# Mutations in a nanobody designed against pyrimidine/purine nucleoside phosphorylase

The target is pyrimidine/purine nucleoside phosphorylase from Yersiniaceae.

Target sequence: MLKVNEYFAGKVKSIGFDSSSIGLTSVGVMEEGEYTFSSAQPEEMTVITGALKVLLPGAPDWQVFMPSEKFFVPGHSEFNLLYAVI

Starting nanobody (numbered sequentially along the chain): QVQLQESGGGSVQAGGSLTLSCAASGYTFKLDVMGWFRQAPGKENEGVAAINTGTGRATYADSVKGRFTISRDNAKDTVYLRMNSLKPEDTAIYYCASVDFDEVRREPYNYWGQGTQVTVSS

A model of the two together, with the target as the first chain:
């Protein structure tokens, strides 16, 4: 079952689904820019295209993630990110 | 402001090699990602390769994997694209591009060079 979501006045859109290989997941697209995301549950995020610069909860500095790289977001948290097409 | 200057383009026979260079100036050490795009006649821009200037982590388009290598110098103000086993379909204008994720302004900034022509003849 596909679940469509929009955030930030349509600048971020996602499609949620249940994957037989990885469980509940979503695929999202976003415009270049900055965002403050919140997450109620622990999530693993994978960059597919572009690059993200992320300030994770409790991290000392921002980190840049390239395509295929992953990072973990704890539940009940907020984090900041910057996104650009590369 | 940041300026990017490409060099190393030219003409080569199929199977040959070229190395492109992109020198960045007008910045300190804020370019987070540097890379290459190309545009062949009548086609859209295609990302070719990019490198995380801090970690050295690189990513490549499927069409160039195993043939092209992106690298950077020790000062991290110049990136290179070593292109081996060139094919006629690699013929394009190659653009250097970069991203500065400005943490203070909370914005990504993109910079582009003027492009350098690569022509591969059969």
């Amino acid at each position: 079952m596909l679940k469509v979501n929009e955030y930030f006045a349509g600048k971020v859109k996602s499609i949620g689904f249940d994957s037989s290989s990885i469980g509940l997941t979503s695929v999202g697209v976003m415009e270049e820019g900055e965002y403050t995301f919140s997450s109620a549950q622990p999530e693993e995020m994978t960059v597919i295209t572009g690059a993200l610069k992320v300030l994770l909860p409790g991290a000392p500095d921002w980190q840049v993630f390239m395509p295929s790289e992953k990072f973990f977001v704890p539940g009940h948290s907020e984090f900041n990110l910057l996104y650009a097409v590369i | 402001q940041v300026q990017l200057q490409e060099s190393g383009g030219g003409s080569v026979q199929a199977g040959g090699s070229l190395t492109l260079s992109c020198a960045a100036s007008g910045y300190t050490f804020k370019l987070d990602v540097m890379g290459w795009f190309r545009q062949a006649p009548g086609k859209e821009n295609e990302g070719v390769a990019a490198i995380n200037t801090g970690t050295g982590r690189a990513t490549y388009a499927d069409s160039v994997k195993g043939r092209f290598t992106i690298s950077r110098d020790n000062a991290k103000d110049t990136v290179y694209l070593r292109m081996n086993s060139l094919k006629p379909e690699d013929t394009a204008i190659y653009y250097c591009a970069s991203v500065d994720f400005d943490e203070v302004r909370r914005e990504p900034y993109n910079y582009w060079g003027q492009g350098t022509q690569v022509t591969v003849s059969s």

All structures and outcomes below are computational predictions about the binding interface, and none is an experimental measurement.

## 1. Mutant F101L, D102H, N110V

These CDR3 mutations rank far worse than the starting design, and the complex cannot be modelled reliably. Phe101 originally covers target Ala51, Lys53, Val64, Leu82, Tyr83 and Ala84, a largely nonpolar patch that the smaller leucine may fill poorly. Valine also cannot replace the hydrogen bond from Asn110 to target Glu32, whereas Asp102 only grazes target Leu82.

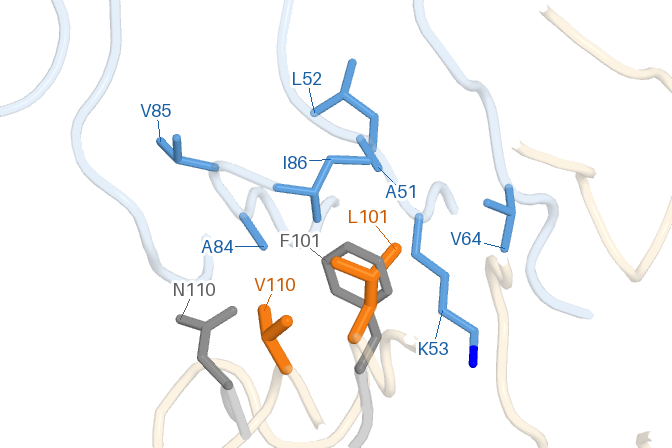
F101L and N110V near target Ala51, Lys53 and Ala84, with old side chains in gray, new ones in orange and target residues in blue. Dashes in these pictures mark polar contacts in a single prediction; the discussion ignores those that don't recur across predictions.

## 2. Mutant N52Y, V99N

Pairing N52Y in CDR2 with V99N in CDR3 is predicted to weaken binding greatly, and no dependable binding mode emerges. Asn52 hydrogen-bonds to the backbone of target Val64 and lies against Met66, where tyrosine may be too bulky. Asn99 would put a polar amide where valine meets target Ala84.

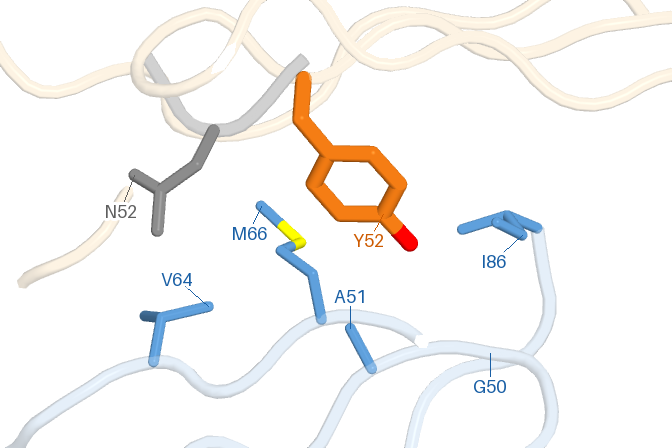
N52Y beside target Val64 and Met66.

## 3. Mutant V33Y, R106S, N110K

This mutant comes out behind the starting design in the prediction. In CDR1, Tyr33 keeps valine's contacts with target Met66 and Ile86 and adds Ala51. Lys110 forms a salt bridge with target Glu32 and a hydrogen bond to the Val85 backbone. Ser106, however, only touches target Glu34, giving up arginine's salt bridge there, its hydrogen bond to Asn80 and its contact with Trp62. These losses may outweigh the gains.

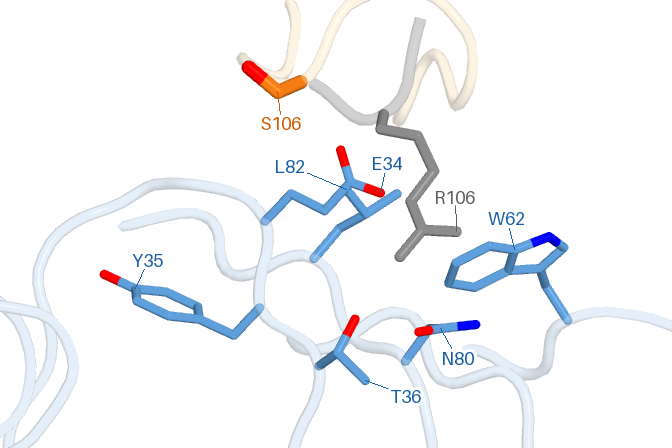
R106S with target Glu34, Trp62 and Asn80.

## 4. Mutant R57F, E103S

Together, R57F in CDR2 and E103S in CDR3 rank worse. Phe57 still lies against target Met66 and Glu69 but cannot form arginine's salt bridge with the latter. Ser103 stays beside target Trp62 and trades a salt bridge with Lys53 for a hydrogen bond. Binder Arg106 also loses its hold on target Asn80, so the cost could arise in several places.

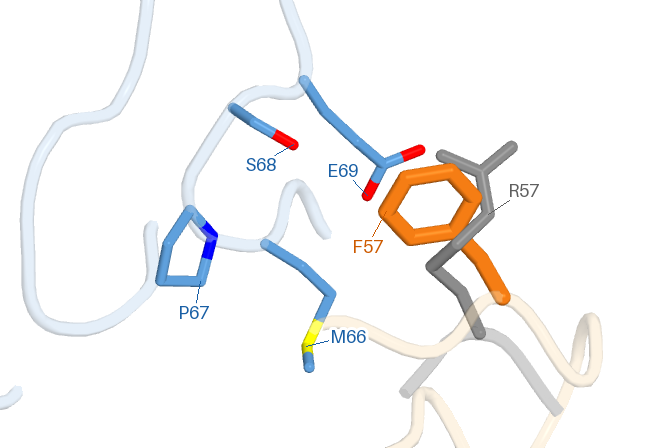
R57F beside target Met66 and Glu69.

## 5. Mutant E103T, E107K

This CDR3 pair is predicted to strengthen binding and becomes the current lead. Thr103 rests against target Lys53 and Trp62 without glutamate's salt bridge, suggesting that this ion pair is dispensable. Lys107, like the glutamate before it, only brushes target Leu82. Binder Phe101 gains target Leu52, but the backbone hydrogen bonds from Phe101 and Asn52 to the target disappear. The contacts do not clearly explain the gain, though removing negative charge may suit a target with several glutamates at this site.

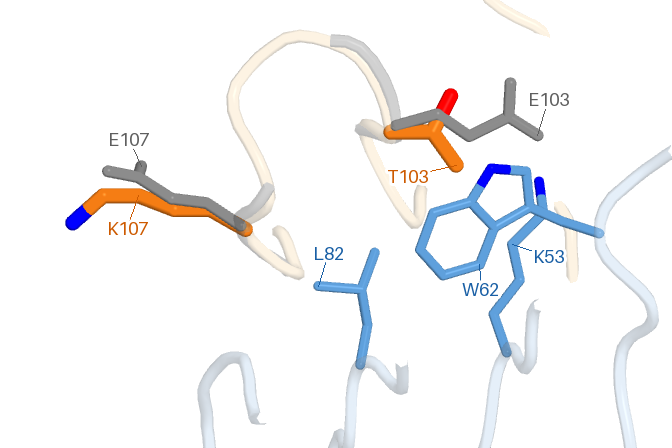
E103T and E107K near target Lys53, Trp62 and Leu82.

## 6. Mutant V33Y, F101W

With both side chains enlarged, the mutant ranks far below the current lead and has no trustworthy modelled placement. In the lead, Val33 touches target Met66, and Phe101 lies across target residues Ala51 to Lys53 and Leu82 to Ala84. Tyr33 is accommodated in mutant 3, so the larger indole, or the two rings together, may crowd the interface.

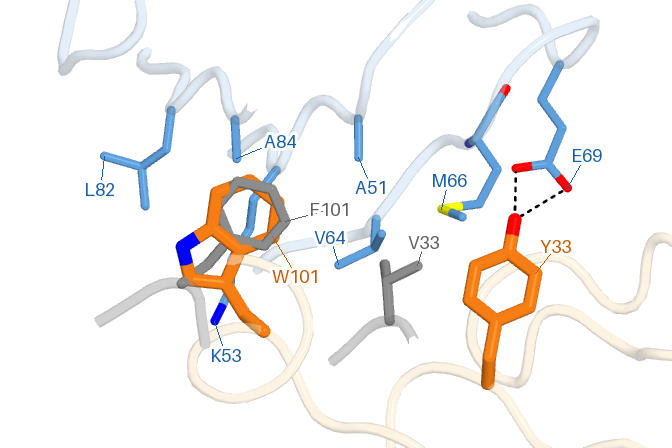
F101W and V33Y with target Ala51, Met66, Leu82 and Ala84.

## 7. Mutant D32W, V99D, N110M

These mutations fall far behind in the prediction, leaving the nanobody's position uncertain. Tryptophan removes the charge with which CDR1 Asp32 pairs with target Lys53. Asp99 would bring a charge to nonpolar target Ala84 and Ile86, and methionine is a poor substitute for the Asn110 hydrogen bond to target Glu32. Any of these could contribute.

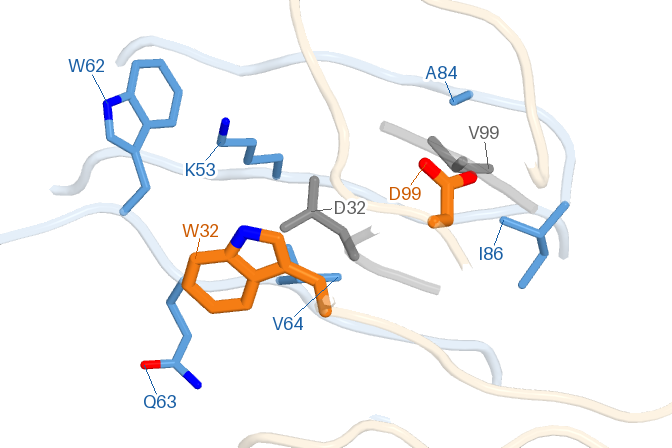
D32W and V99D near target Lys53, Val64, Ala84 and Ile86.

## 8. Mutant V104S, N110R

This CDR3 mutant ranks better and takes over as the current lead, retaining Thr103 and Lys107. Where Asn110 hydrogen-bonds to target Glu32, the longer, positively charged arginine forms a salt bridge and also bonds to the backbone of target Val85. Binder Ala50 gains contact with target Ile86, and Asn52 recovers its bond to the target Val64 backbone. Neither valine nor serine at 104 engages the target consistently, so Arg110 is the likelier source of the gain, though it is not tested alone.

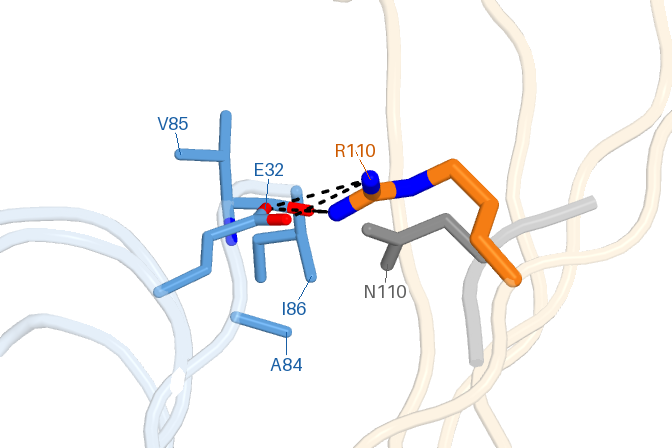
N110R with target Glu32 and Val85.

## 9. Mutant R57Y, V99I, F101Q

Predicted binding is much weaker with these mutations, and the model settles on no reliable complex. Glutamine would place a polar amide on the mostly hydrophobic patch under Phe101. Tyr57 gives up the salt bridge to target Glu69, while Ile99 adds bulk beside target Ala84.

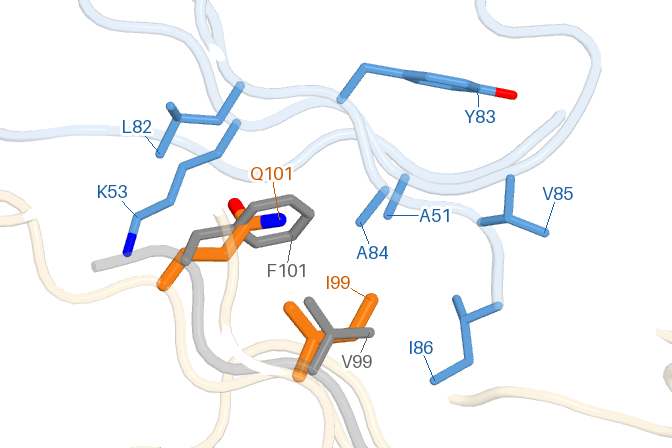
F101Q and V99I near target Ala51, Leu82, Tyr83 and Ala84.

## 10. Mutant R57W, F101V

The combination ranks far worse than the current lead. Trp57 hydrogen-bonds to the backbone of target Pro67 and touches Ser68 and Glu69, but loses the Met66 contact and the Glu69 salt bridge. Val101 gains a backbone hydrogen bond to target Lys53 and still reaches Leu82, yet leaves Ala51, Val64, Tyr83 and Ala84 uncovered. The shrunken hydrophobic contact is a plausible cause.

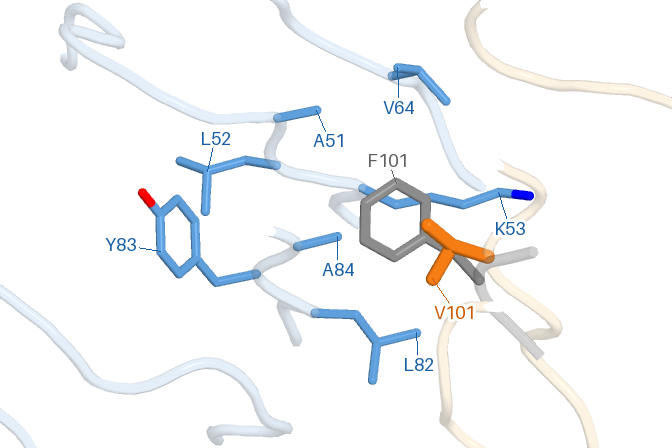
F101V with target Ala51, Lys53, Leu82 and Ala84.

## 11. Mutant V99T, R110N

V99T with a return to Asn110 comes out far behind in the prediction. Threonine resembles valine in shape but is more polar, and it makes only glancing contact with target Ala84 and Ile86. Asn110 hardly reaches target Glu32, and arginine's salt bridge and bond to the target Val85 backbone are gone. Since earlier leads carry Asn110, Thr99 may share the responsibility.

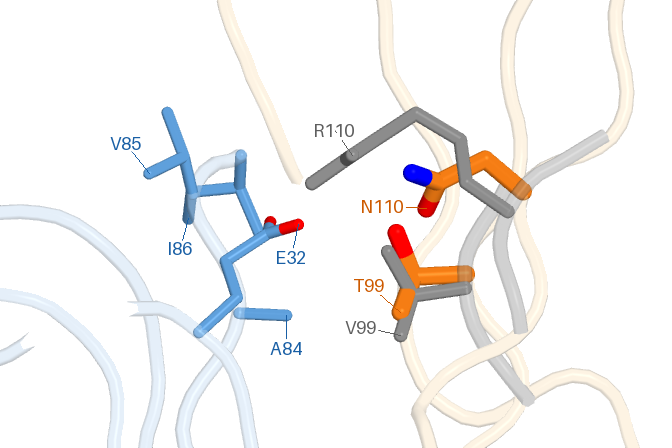
R110N and V99T beside target Glu32, Ala84 and Val85.

## 12. Mutant I51M, K107F, P108I

These mutations are predicted to weaken binding sharply, with no credible bound arrangement. In the lead, CDR2 Ile51 and CDR3 Lys107 only skim target Met66 and Leu82, respectively, while Pro108 sits against target Gly33. Such sparse contacts do not explain the result, although altered loop shape or the loss of a positive charge could matter.

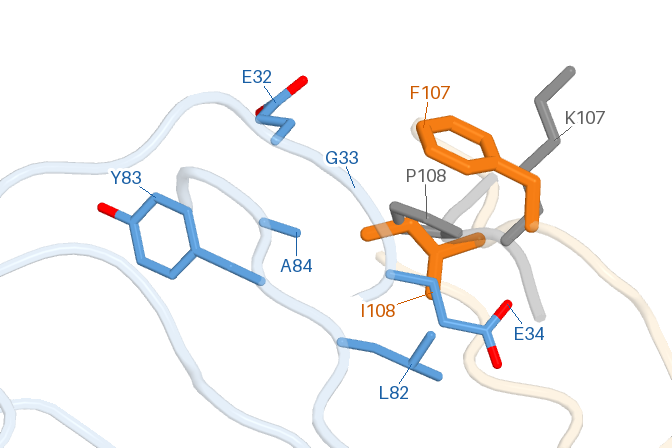
K107F and P108I near target Gly33 and Leu82.

## 13. Mutant D102F, R106F, R110T

This CDR3 mutant ranks far worse, and its placement on the target is unresolved. It removes the arginines that pair with target Glu34 and Glu32, and neither Phe106 nor Thr110 can supply their charge. Phe102 replaces an aspartate with little target contact, so the lost salt bridges are the more evident explanation.

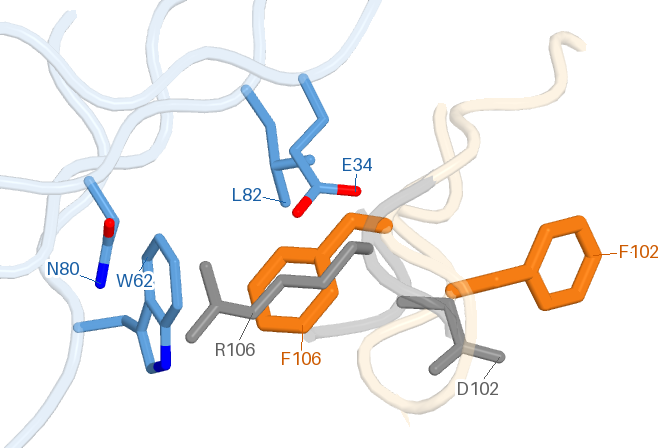
R106F and D102F near target Glu34, Asn80 and Leu82.

## 14. Mutant R57Y, F101W, K107T

The prediction puts this mutant far behind the current lead. Tyr57 keeps target Met66 and Glu69 and bonds to the Pro67 backbone, but forms no salt bridge. Trp101 retains most of phenylalanine's contacts, losing target Val64 and adding a backbone hydrogen bond to Lys53, while Thr107 loses lysine's faint contact with target Leu82. Binder Ala50, Val99 and Pro108 separate from target Ile86, Ala84 and Gly33, respectively, suggesting a shifted fit. The loss of positive charge may also count.

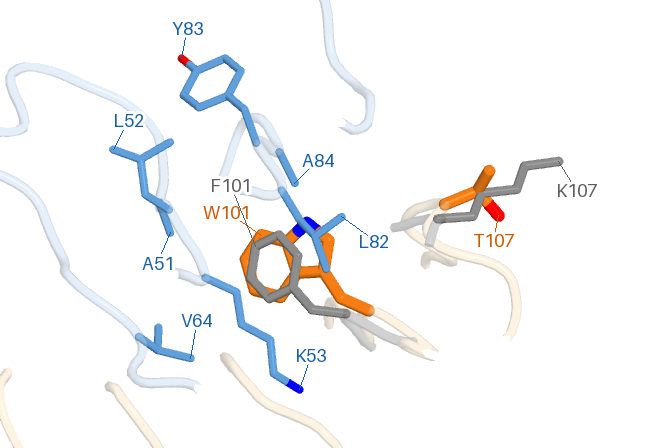
F101W and K107T with target Lys53, Val64, Leu82 and Ala84.

## 15. Mutant F101V, R106I, R110G

A large weakening of binding is predicted for this mutant, which yields no convincing complex. Val101 covers little of the hydrophobic patch in mutant 10, and here Ile106 and Gly110 also remove the charges facing target Glu34 and Glu32. Their separate costs cannot be distinguished.

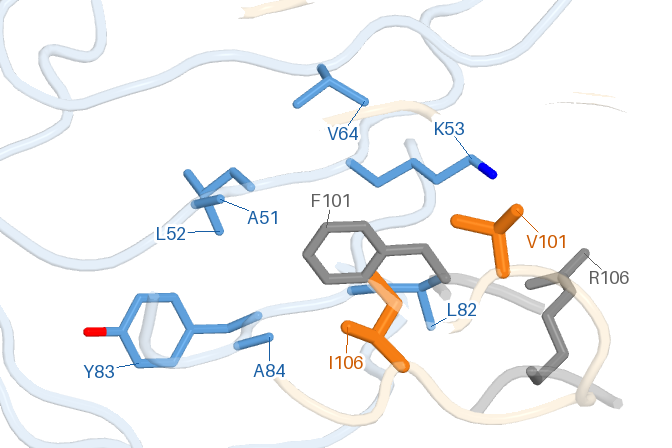
F101V and R106I near target Ala51, Lys53, Leu82 and Ala84.

## 16. Mutant V33T, A58T, P108V

This mutant ranks better and becomes the current lead. Val108 keeps proline's contact with target Gly33 and adds Leu82, modestly extending the nonpolar interface. Thr33 retains target Ile86 but loses Met66, and CDR2 position 58 has no persistent target contact as either alanine or threonine. The new Leu82 contact may help, but no mutant isolates it.

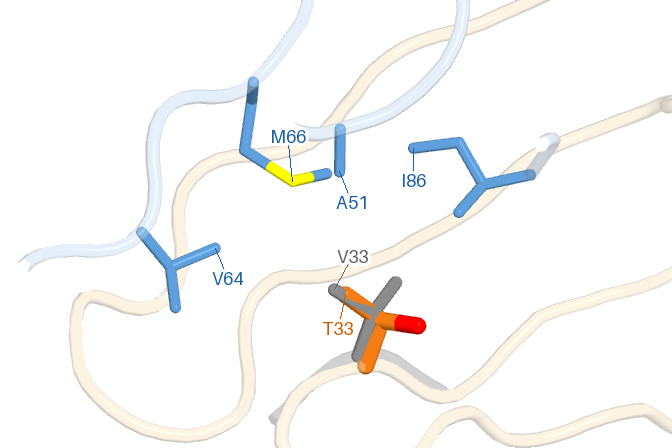
V33T with target Met66 and Ile86.

## The final design and what the target favors

Mutant 16 is the best design overall and ranks far better than the start, with a confidently predicted interface. It carries V33T, A58T, E103T, V104S, E107K, P108V and N110R.

Final sequence: QVQLQESGGGSVQAGGSLTLSCAASGYTFKLDTMGWFRQAPGKENEGVAAINTGTGRTTYADSVKGRFTISRDNAKDTVYLRMNSLKPEDTAIYYCASVDFDTSRRKVYRYWGQGTQVTVSS

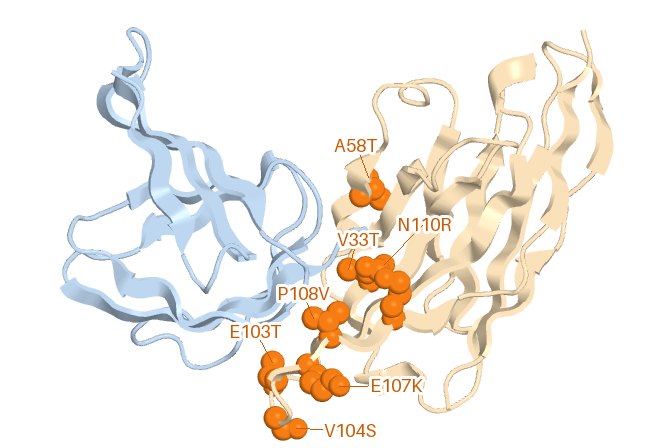
The whole final complex, with the target in pale blue, the nanobody in pale orange and side chains that differ from the start as orange spheres.

The predictions favor a hydrophobic center flanked by complementary charges. Binder Phe101 covers target Ala51, Lys53, Leu82, Tyr83 and Ala84, with small nonpolar side chains at 99 and 108 meeting target Ala84 and Leu82. Binder Thr33, Phe37 and Ala50 gather around target Ile86.

At the edges, the predictions favor long, positive side chains at 106 and 110 for target Glu34 and Glu32, and aspartate at 32 for target Lys53. Neutral threonine suffices at 103. In CDR2, compact Asn52 bonds to the target Val64 backbone, and Arg57 lies against target Met66 and Glu69, although its salt bridge is absent from the final model.

The changes to avoid appear to be replacing Phe101 with a smaller, larger or polar residue, making position 99 polar, putting an aromatic ring at 57, and removing the positive charge at 106 or 110. Each is seen only alongside other mutations, so these preferences remain inferences.